# Nanobody replacements against an Actinomadura DUF7674 family protein

Target, a DUF7674 family protein from Actinomadura (possibly one domain of it): MVGELAHAQLIPMLVEAVPEFWSIYLDDVDDDGEPLTHVLFGVDLTPYVLDAHQRGRSELVQRCLTFFEHVLTVGDKRSREVIVTSFVYQVGPWDPEMASFISQWPPALAESARQQGWSGTS

Starting nanobody (VHH): DVQLVESGGGLVQAGGSLRLSCAASGFTFSSYNMYWGRQAPGKGREWVSGINRGGSITAYASSVKGRFTISRDNAKNTLYLQMNNLKPEDTALYYCVKDDPDAPPSLRGFDEYMYWGQGTQVTVSS

The predicted pose of the binder on its target:
């Protein structure tokens, strides 16, 4: 019986979907203990995704976006708010420089970006 | 000089077990996250398992979770991989991998920014 994705599962599911991120996650835990999800996503994961995009790591970026879309689709309110505030907002949907990147986003992510100022061109 | 020397590979029947070891030297072993990677014939290198500096936190690729156990002995500068219930698809050259915290974030775990040992061959017959 599959219910809402609970917030406690957010980090475990992230690192299973994107095991490449383990090195950064392990550093955080060793340095500061288990991080708050807003901090991990906003401080570490969002720059990681943007760096991957700039370097043309398209498969890695798509796995990250697929994970975020899954959380927005089946996650509890707390998990969805992490994606909305610590990823979508941090990307800067109002910024025209981000429009081409955001145009590739799956539906729930794209709608979140639209709600935060993305013009919606696709 | 960073040196990573893997051992313990071999030929094993499906369902069998192997224990890989990696002797590390040339750096302060206990200060770095460590990983096991592998490369199957005709495929790129892939991440298998990771362990933090103190050994308290581990991670596994979904294909090996529940079957493989990573561990480390910081007093002996040695990394381990216990592999149980081996399958033919586990056939690969297995590498000990040292983290590079100075690499760009999305490139950590890729060949050009991490030190990989020479590898030890694991062959699983069906």
């Amino acid at each position: 019986m599959v219910g809402e994705l609970a917030h406690a599962q957010l980090i475990p599911m992230l690192v299973e979907a994107v095991p490449e991120f383990w090195s950064i996650y392990l550093d955080d835990v060793d340095d500061d203990g288990e991080p708050l999800t807003h901090v991990l996503f906003g401080v570490d994961l969002t720059p990681y995704v943007l760096d991957a995009h700039q370097r043309g790591r398209s498969e890695l970026v798509q796995r990250c976006l697929t994970f975020f879309e899954h959380v927005l689709t089946v996650g509890d309110k707390r998990s969805r708010e992490v994606i909305v505030t610590s990823f979508v907002y941090q990307v800067g949907p109002w910024d025209p420089e981000m429009a081409s990147f955001i145009s590739q986003w799956p539906p729930a992510l794209a709608e979140s970006a639209r709600q935060q100022g993305w013009s919606g061109t696709s | 000089d960073v040196q990573l020397v893997e051992s313990g590979g071999g030929l094993v029947q499906a369902g069998g077990s192997l224990r890989l070891s990696c002797a590390a030297s040339g750096f302060t072993f206990s200060s770095y996250n460590m990983y096991w990677g592998r490369q199957a014939p005709g495929k790129g290198r892939e991440w298998v398992s990771g362990i933090n500096r103190g050994g308290s936190i581990t991670a596994y690729a979904s294909s090996v979770k529940g079957r493989f156990t990573i561990s480390r002995d910081n007093a002996k500068n040695t990394l381990y991989l216990q592999m149980n219930n081996l399958k033919p698809e586990d056939t690969a050259l297995y590498y000990c991998v040292k983290d590079d915290p100075d690499a760009p974030p999305s490139l950590r775990g890729f060949d050009e920014y991490m030190y990989w040992g020479q590898g030890t061959q694991v062959t699983v017959s069906s």

The site was mostly helical. In the starting complex, the binder's CDR1, CDR2 and framework Trp47 covered a nonpolar patch formed by target Pro19, Trp22, Leu26 and Val29, bordered by Ser23, Asp27 and Asp30. CDR3 reached across to target Tyr48, Asp51 and Arg55. Numbering runs sequentially along each chain and follows no antibody scheme.

Every structure and binding outcome here was computed, not measured. Each variant was compared with its parent, the best design up to that point.

## 1. Proline in place of Tyr35

In CDR1, Tyr35 rested against target Ser23. Following its replacement with proline, predicted binding was reduced. The variant could not be placed reliably on the target. Proline removes both the aromatic ring and a backbone NH, so it may have cost the contact and disturbed the underlying strand.

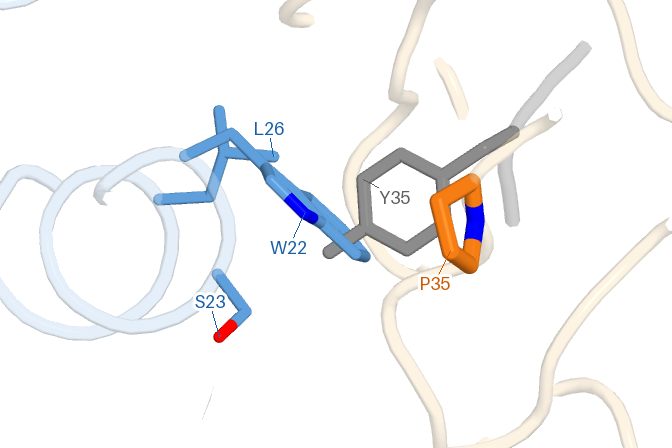
Proline (orange) in place of binder Tyr35 (gray), with target Trp22, Ser23 and Leu26 in blue. Throughout, dashed lines are the polar contacts of just the one model drawn; the discussion ignores those that don't recur across predictions.

## 2. Glutamine in place of Ile51, methionine in place of Pro104

Ile51 in CDR2 only grazed target Leu26, while Pro104 in CDR3 lay against target Arg55. The variant was predicted to perform worse than the parent. No dependable binding geometry emerged. A polar group at the usually inward-facing position 51, or a more flexible CDR3, could have been responsible.

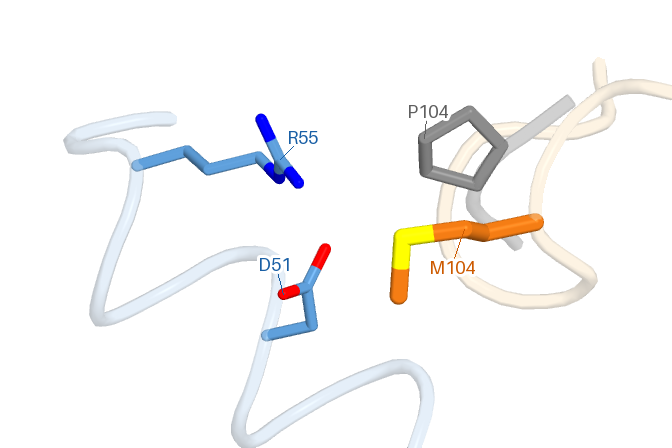
Methionine in place of binder Pro104, near target Asp51 and Arg55.

## 3. Aspartate in place of both Asn33 and Thr58

Asn33 touched target Leu26 and hydrogen-bonded to Asp27, whereas Thr58 hardly reached target Trp22. The computed binding call was a loss. The new contacts were unresolved. Asp33 would have set a carboxylate where a hydrogen-bond donor had faced an acid, a plausible penalty, although Asp58 may also have contributed.

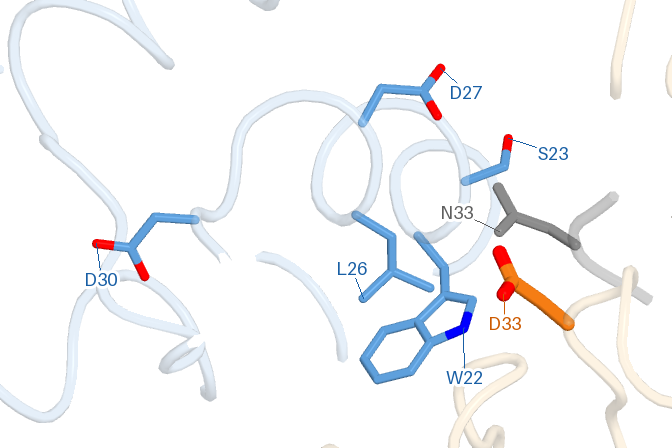
Aspartate in place of binder Asn33, with target Leu26, Asp27 and Asp30 among its neighbours.

## 4. Alanine in place of Arg53, arginine in place of Leu107

Arg53 held target Asp30 through a salt bridge and a backbone hydrogen bond, and Leu107 leaned on target Arg55. With both replaced, the binder's modelled hold was looser. Its position on the target became uncertain. The pair removed a positive charge beside an acid and added one beside an arginine, and either could have hurt.

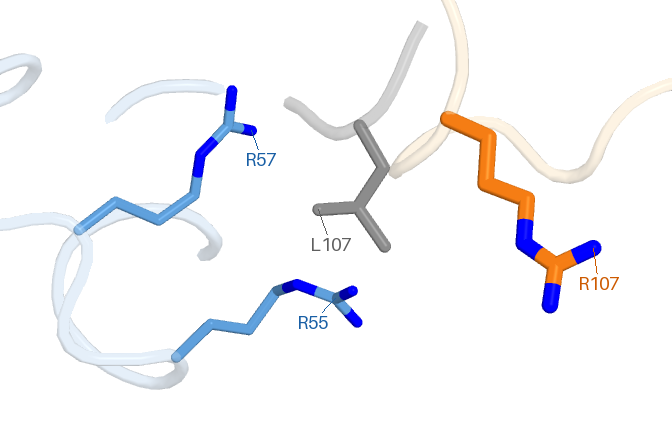
Arginine in place of binder Leu107, beside target Arg55 and Arg57.

## 5. Serine in place of Asp99, tyrosine in place of Arg108

In CDR3, Asp99 sat near the like charge of target Asp27. Arg108 formed a salt bridge with that same acid and hydrogen-bonded to target Ser23. Following the two replacements, predicted binding was reduced. There was no trustworthy complex to inspect, but losing the arginine's charge may have outweighed any relief from repulsion at position 99.

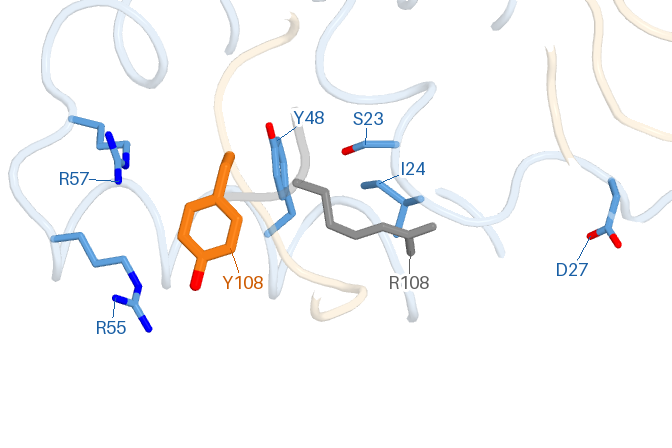
Tyrosine in place of binder Arg108, among target residues including Ser23, Ile24, Asp27 and Tyr48.

## 6. Aspartate in place of both Asn33 and Ser106

Asn33 hydrogen-bonded to target Asp27. Ser106 nestled against target Tyr48, Asp51 and Ala52, hydrogen-bonding to Asp51. In the prediction, this variant performed worse than the parent. It had no well-defined bound arrangement. Both new carboxylates would have faced target acids, which suggested repulsion, though neither was tested alone.

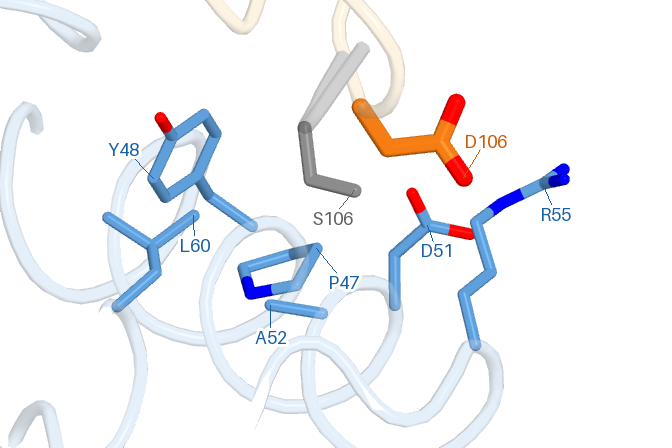
Aspartate in place of binder Ser106, overlaid on the parent's pose near target Tyr48, Asp51, Ala52 and Arg55.

## 7. Proline in place of Arg53

Arg53, the CDR2 partner of target Asp30, was now replaced alone. The predicted binding call was a loss, leaving the starting design as the parent. The model gave no reliable placement. Proline carries no charge, lacks a backbone NH and restricts backbone angles, so it may have distorted the loop as well as giving up the contact.

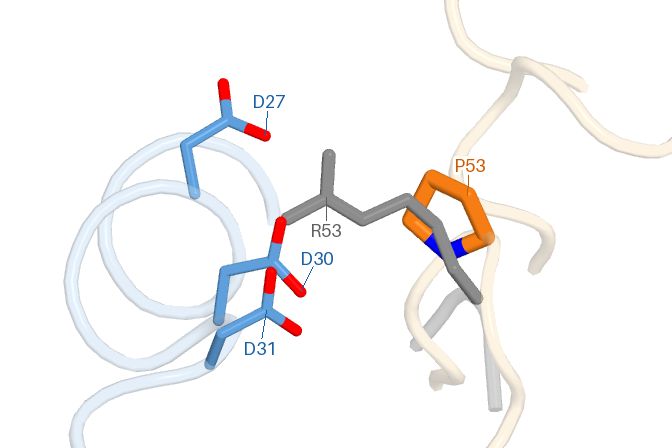
Proline in place of binder Arg53, near target Asp27, Asp30 and Asp31.

## 8. Aspartate in place of Tyr32

Tyr32 in CDR1 made no consistent contact with the target. With aspartate there, the modelled hold was much tighter, and this variant became the parent.

Asp32 did not engage the target either, but CDR3's contacts shifted. Binder Asp99 gained a hydrogen bond to target Ser23, Arg108 a backbone hydrogen bond to target Tyr48, and Phe110 a contact with target Glu20. Binder Pro104 left target Arg55, and Ser106 left target Ala52. The benefit was presumably indirect, perhaps through loop conformation, but the contacts did not reveal how Asp32 produced it.

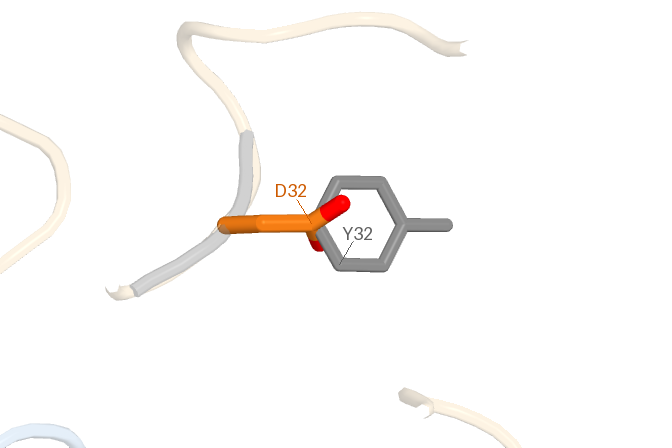
Aspartate in place of binder Tyr32, with no target residue near enough to be drawn.

## 9. Glutamate in place of Asp99, arginine in place of Leu107

Asp99 now hydrogen-bonded to target Ser23, still close to Asp27, and Leu107 lay against target Arg55. Following these replacements, predicted binding was sharply reduced.

Glu99 kept the hydrogen bond. Arg107 formed a salt bridge with target Asp51 but pressed against the like-charged Arg55. Binder Ser106 lost a hydrogen bond to target Asp51, and Phe110 lost target Glu20. The longer side chains may have displaced CDR3 at a cost the new salt bridge could not repay.

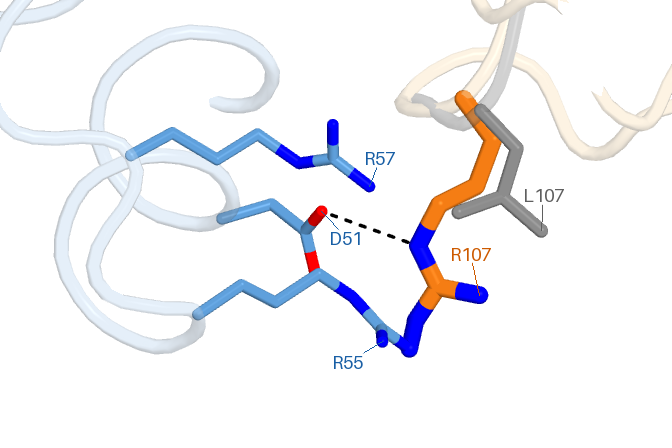
Arginine in place of binder Leu107, with target Asp51, Arg55 and Arg57.

## 10. Lysine in place of Arg53

In this parent, Arg53 formed salt bridges with target Asp27 and Asp30. The lysine variant was predicted to perform on par with the parent and was not kept. Lys53 touched Asp30 without either bridge, and binder Ser62 picked up target Glu16. The bridges therefore seemed dispensable, unless the new contact made up for them.

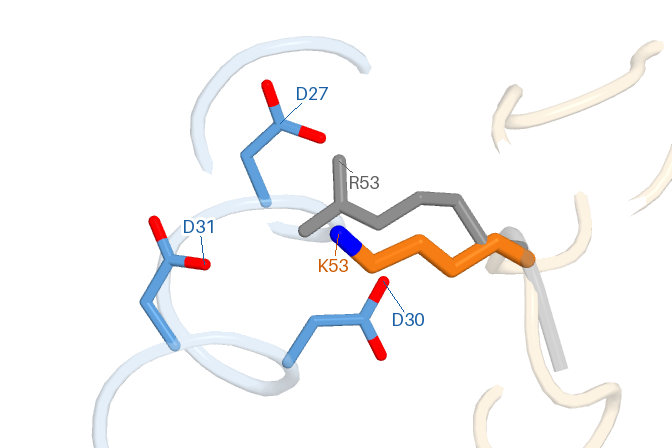
Lysine in place of binder Arg53, near target Asp27, Asp30 and Asp31.

## 11. Glutamate in place of Asp99, tyrosine in place of Phe110

Asp99 bonded to target Ser23, while Phe110 sat among target Glu20, Tyr48, Arg57 and Leu60. The computed binding call was a large loss.

Glu99 still reached Ser23, but binder Arg108 no longer packed against that serine. Tyr110 retained only target Tyr48 and Arg57. Its hydroxyl may have kept the ring from seating, although Glu99, shared with variant 9, was also suspect.

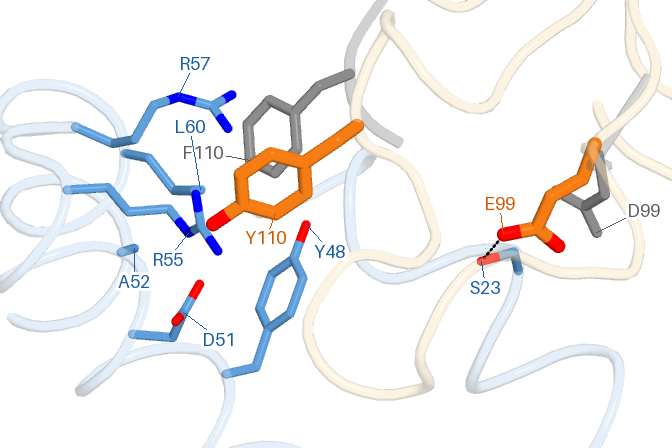
Tyrosine in place of binder Phe110 and glutamate in place of Asp99, with target Ser23, Tyr48, Arg57 and Leu60.

## 12. Leucine in place of Ile57, aspartate in place of Tyr113

Ile57 in CDR2 covered target Tyr25, Leu26 and Val29, and Tyr113 in CDR3 just brushed target Arg57. With this pair replaced, the predicted hold was far looser. No credible pose was obtained. Leucine's different branching might have fitted the helix poorly, or CDR3 might have needed the tyrosine ring for support.

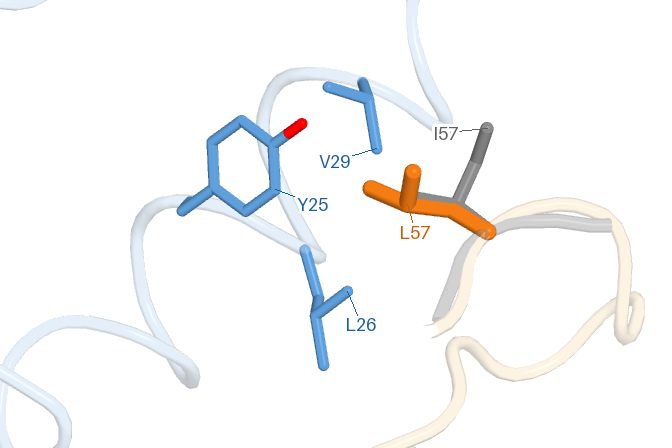
Leucine in place of binder Ile57, overlaid on the parent's pose beside target Tyr25, Leu26 and Val29.

## 13. Lysine in place of Gly109, tryptophan in place of Phe110

Gly109 made only glancing contact with target Glu20, and Phe110 lay between target Glu20, Tyr48, Arg57 and Leu60. Following the replacements, computed binding was greatly reduced. The complex was too uncertain to assign contacts. The loop may have needed glycine's backbone freedom, or the indole may have been too large for the space.

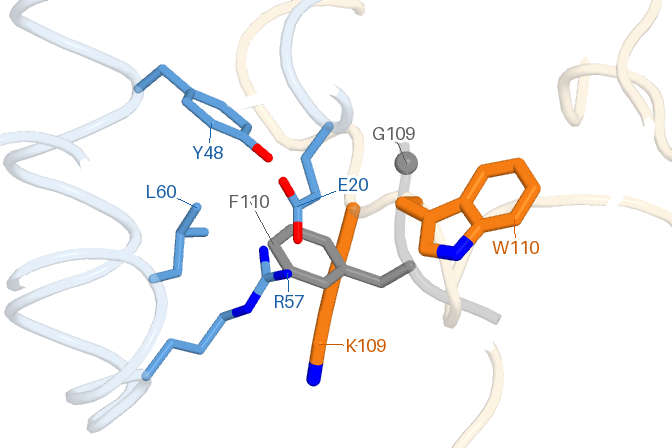
Tryptophan in place of binder Phe110 and lysine in place of Gly109, with target Glu20, Tyr48, Arg57 and Leu60.

## 14. Valine in place of Asp99

Asp99 combined a hydrogen bond to target Ser23 with possible repulsion from target Asp27. The valine variant was predicted to perform far worse than the parent.

Val99 touched Ser23 without bonding to it. Binder Phe110 lost target Glu20, and at target Glu16 a salt bridge from binder Lys65 gave way to a hydrogen bond from Ser62. This single replacement suggested that aspartate's polar contact was worth more than removing its charge.

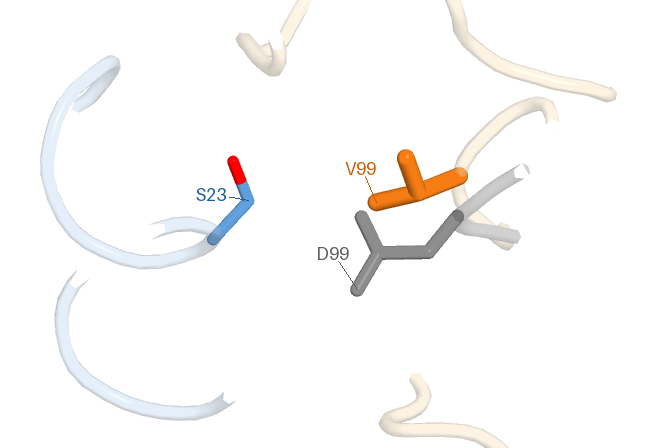
Valine in place of binder Asp99, beside target Ser23.

## 15. Lysine in place of Arg53, threonine in place of Ile57

Arg53 paired with target Asp27 and Asp30, and Ile57 lay over target Tyr25, Leu26 and Val29. The predicted binding call was a gain, and both replacements passed into the new parent.

Lys53 kept both salt bridges this time and added a backbone hydrogen bond to Asp30. Thr57 touched the same residues as isoleucine had. Since lysine alone had been neutral, the gain probably came from threonine or from the combination. A smaller side chain that was still β-branched may have let CDR2 settle more closely.

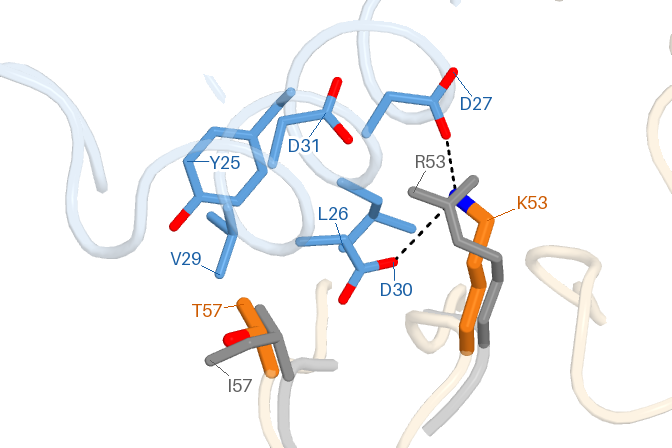
Threonine in place of binder Ile57 and lysine in place of Arg53, with target Tyr25, Leu26, Asp27, Val29 and Asp30.

## 16. Valine in place of Ala59, arginine in place of Leu107

Ala59 in CDR2 reached only target Trp22, and Leu107 rested on target Arg55. With the two replaced, the modelled hold was tighter, and the variant became the parent.

Val59 contacted target Val15, Trp22, Tyr25 and Leu26, while Arg107 had no lasting target partner. Binder Glu112 gained a salt bridge to target Arg57, and Phe110 gained packing against target Tyr48. Binder Thr57 left target Tyr25, and Asp99 no longer lay close to target Asp27. Better filling of the nonpolar patch seemed the likeliest reason, though this pair alone could not establish it.

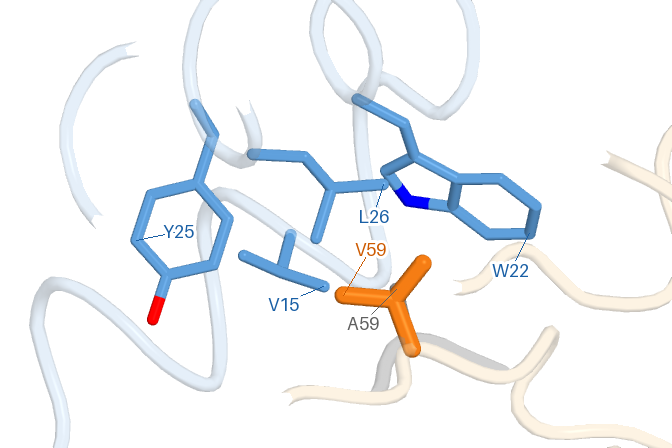
Valine in place of binder Ala59, with target Val15, Trp22, Tyr25 and Leu26.

## 17. Alanine in place of Val59

Val59, which spanned target Val15, Trp22, Tyr25 and Leu26, was returned to alanine while Arg107 stayed. Following this replacement, predicted binding was strongly reduced.

Ala59 again touched only Trp22, and binder Phe110 lost target Glu20. The reversal isolated valine's contribution and suggested that Arg107 had been carried along without offering a benefit of its own.

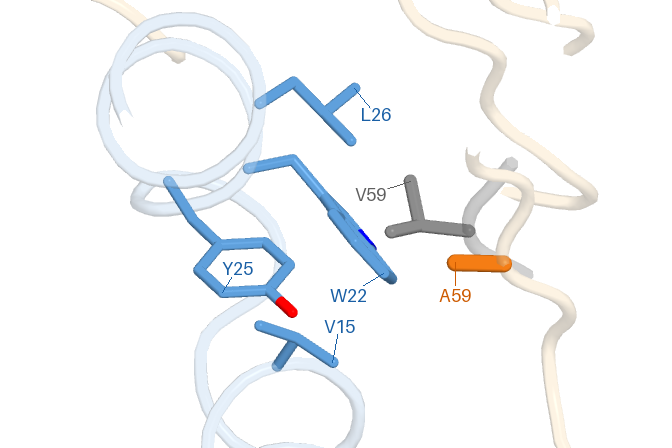
Alanine in place of binder Val59, with target Val15, Trp22, Tyr25 and Leu26.

## The resulting design

Variant 16 was the best overall, with predicted binding far better than that of the starting design. It carried the replacements Asp32, Lys53, Thr57, Val59 and Arg107.

Final sequence: DVQLVESGGGLVQAGGSLRLSCAASGFTFSSDNMYWGRQAPGKGREWVSGINKGGSTTVYASSVKGRFTISRDNAKNTLYLQMNNLKPEDTALYYCVKDDPDAPPSRRGFDEYMYWGQGTQVTVSS

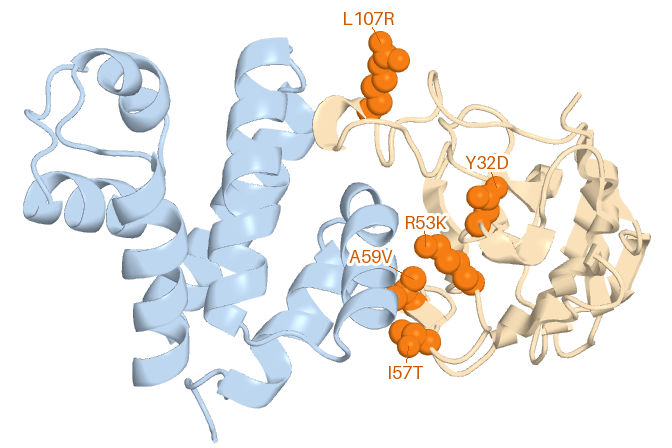
The whole final complex, with the target pale blue, the binder pale orange and side chains that differ from the start as orange spheres.

## What the predictions favored

Over the target's nonpolar patch around Trp22 and Leu26, the predictions favored compact, β-branched side chains: valine at binder position 59 most clearly, and threonine at 57 alongside Lys53. Binder Tyr35 and Trp47 supplied aromatic packing, although Trp47 was never varied.

Along target Ser23, Asp27 and Asp30, the preferred designs kept neutral amides at binder positions 33 and 52, lysine or arginine at 53, and arginine at 108. Binder Asp99 was worth retaining despite the nearby acid, apparently for its bond to Ser23. Both variants with the longer glutamate fared much worse, though each carried a second replacement.

Among target Glu20, Tyr48, Arg57 and Leu60, the models favored phenylalanine at binder position 110, whose contact with Glu20 vanished in several large losses. Salt bridges from binder Lys65 to target Glu16 and from binder Glu112 to target Arg57 completed the interface. Aspartate at binder position 32 was strongly favored even without a direct contact.

The predictions argued against proline at binder positions 35 and 53, valine at 99 and a return to alanine at 59. Less certainly, because the replacements came in pairs, they disfavored new acids facing target Asp27 or Asp51, removal of binder Arg108, and extra bulk at binder positions 109 and 110.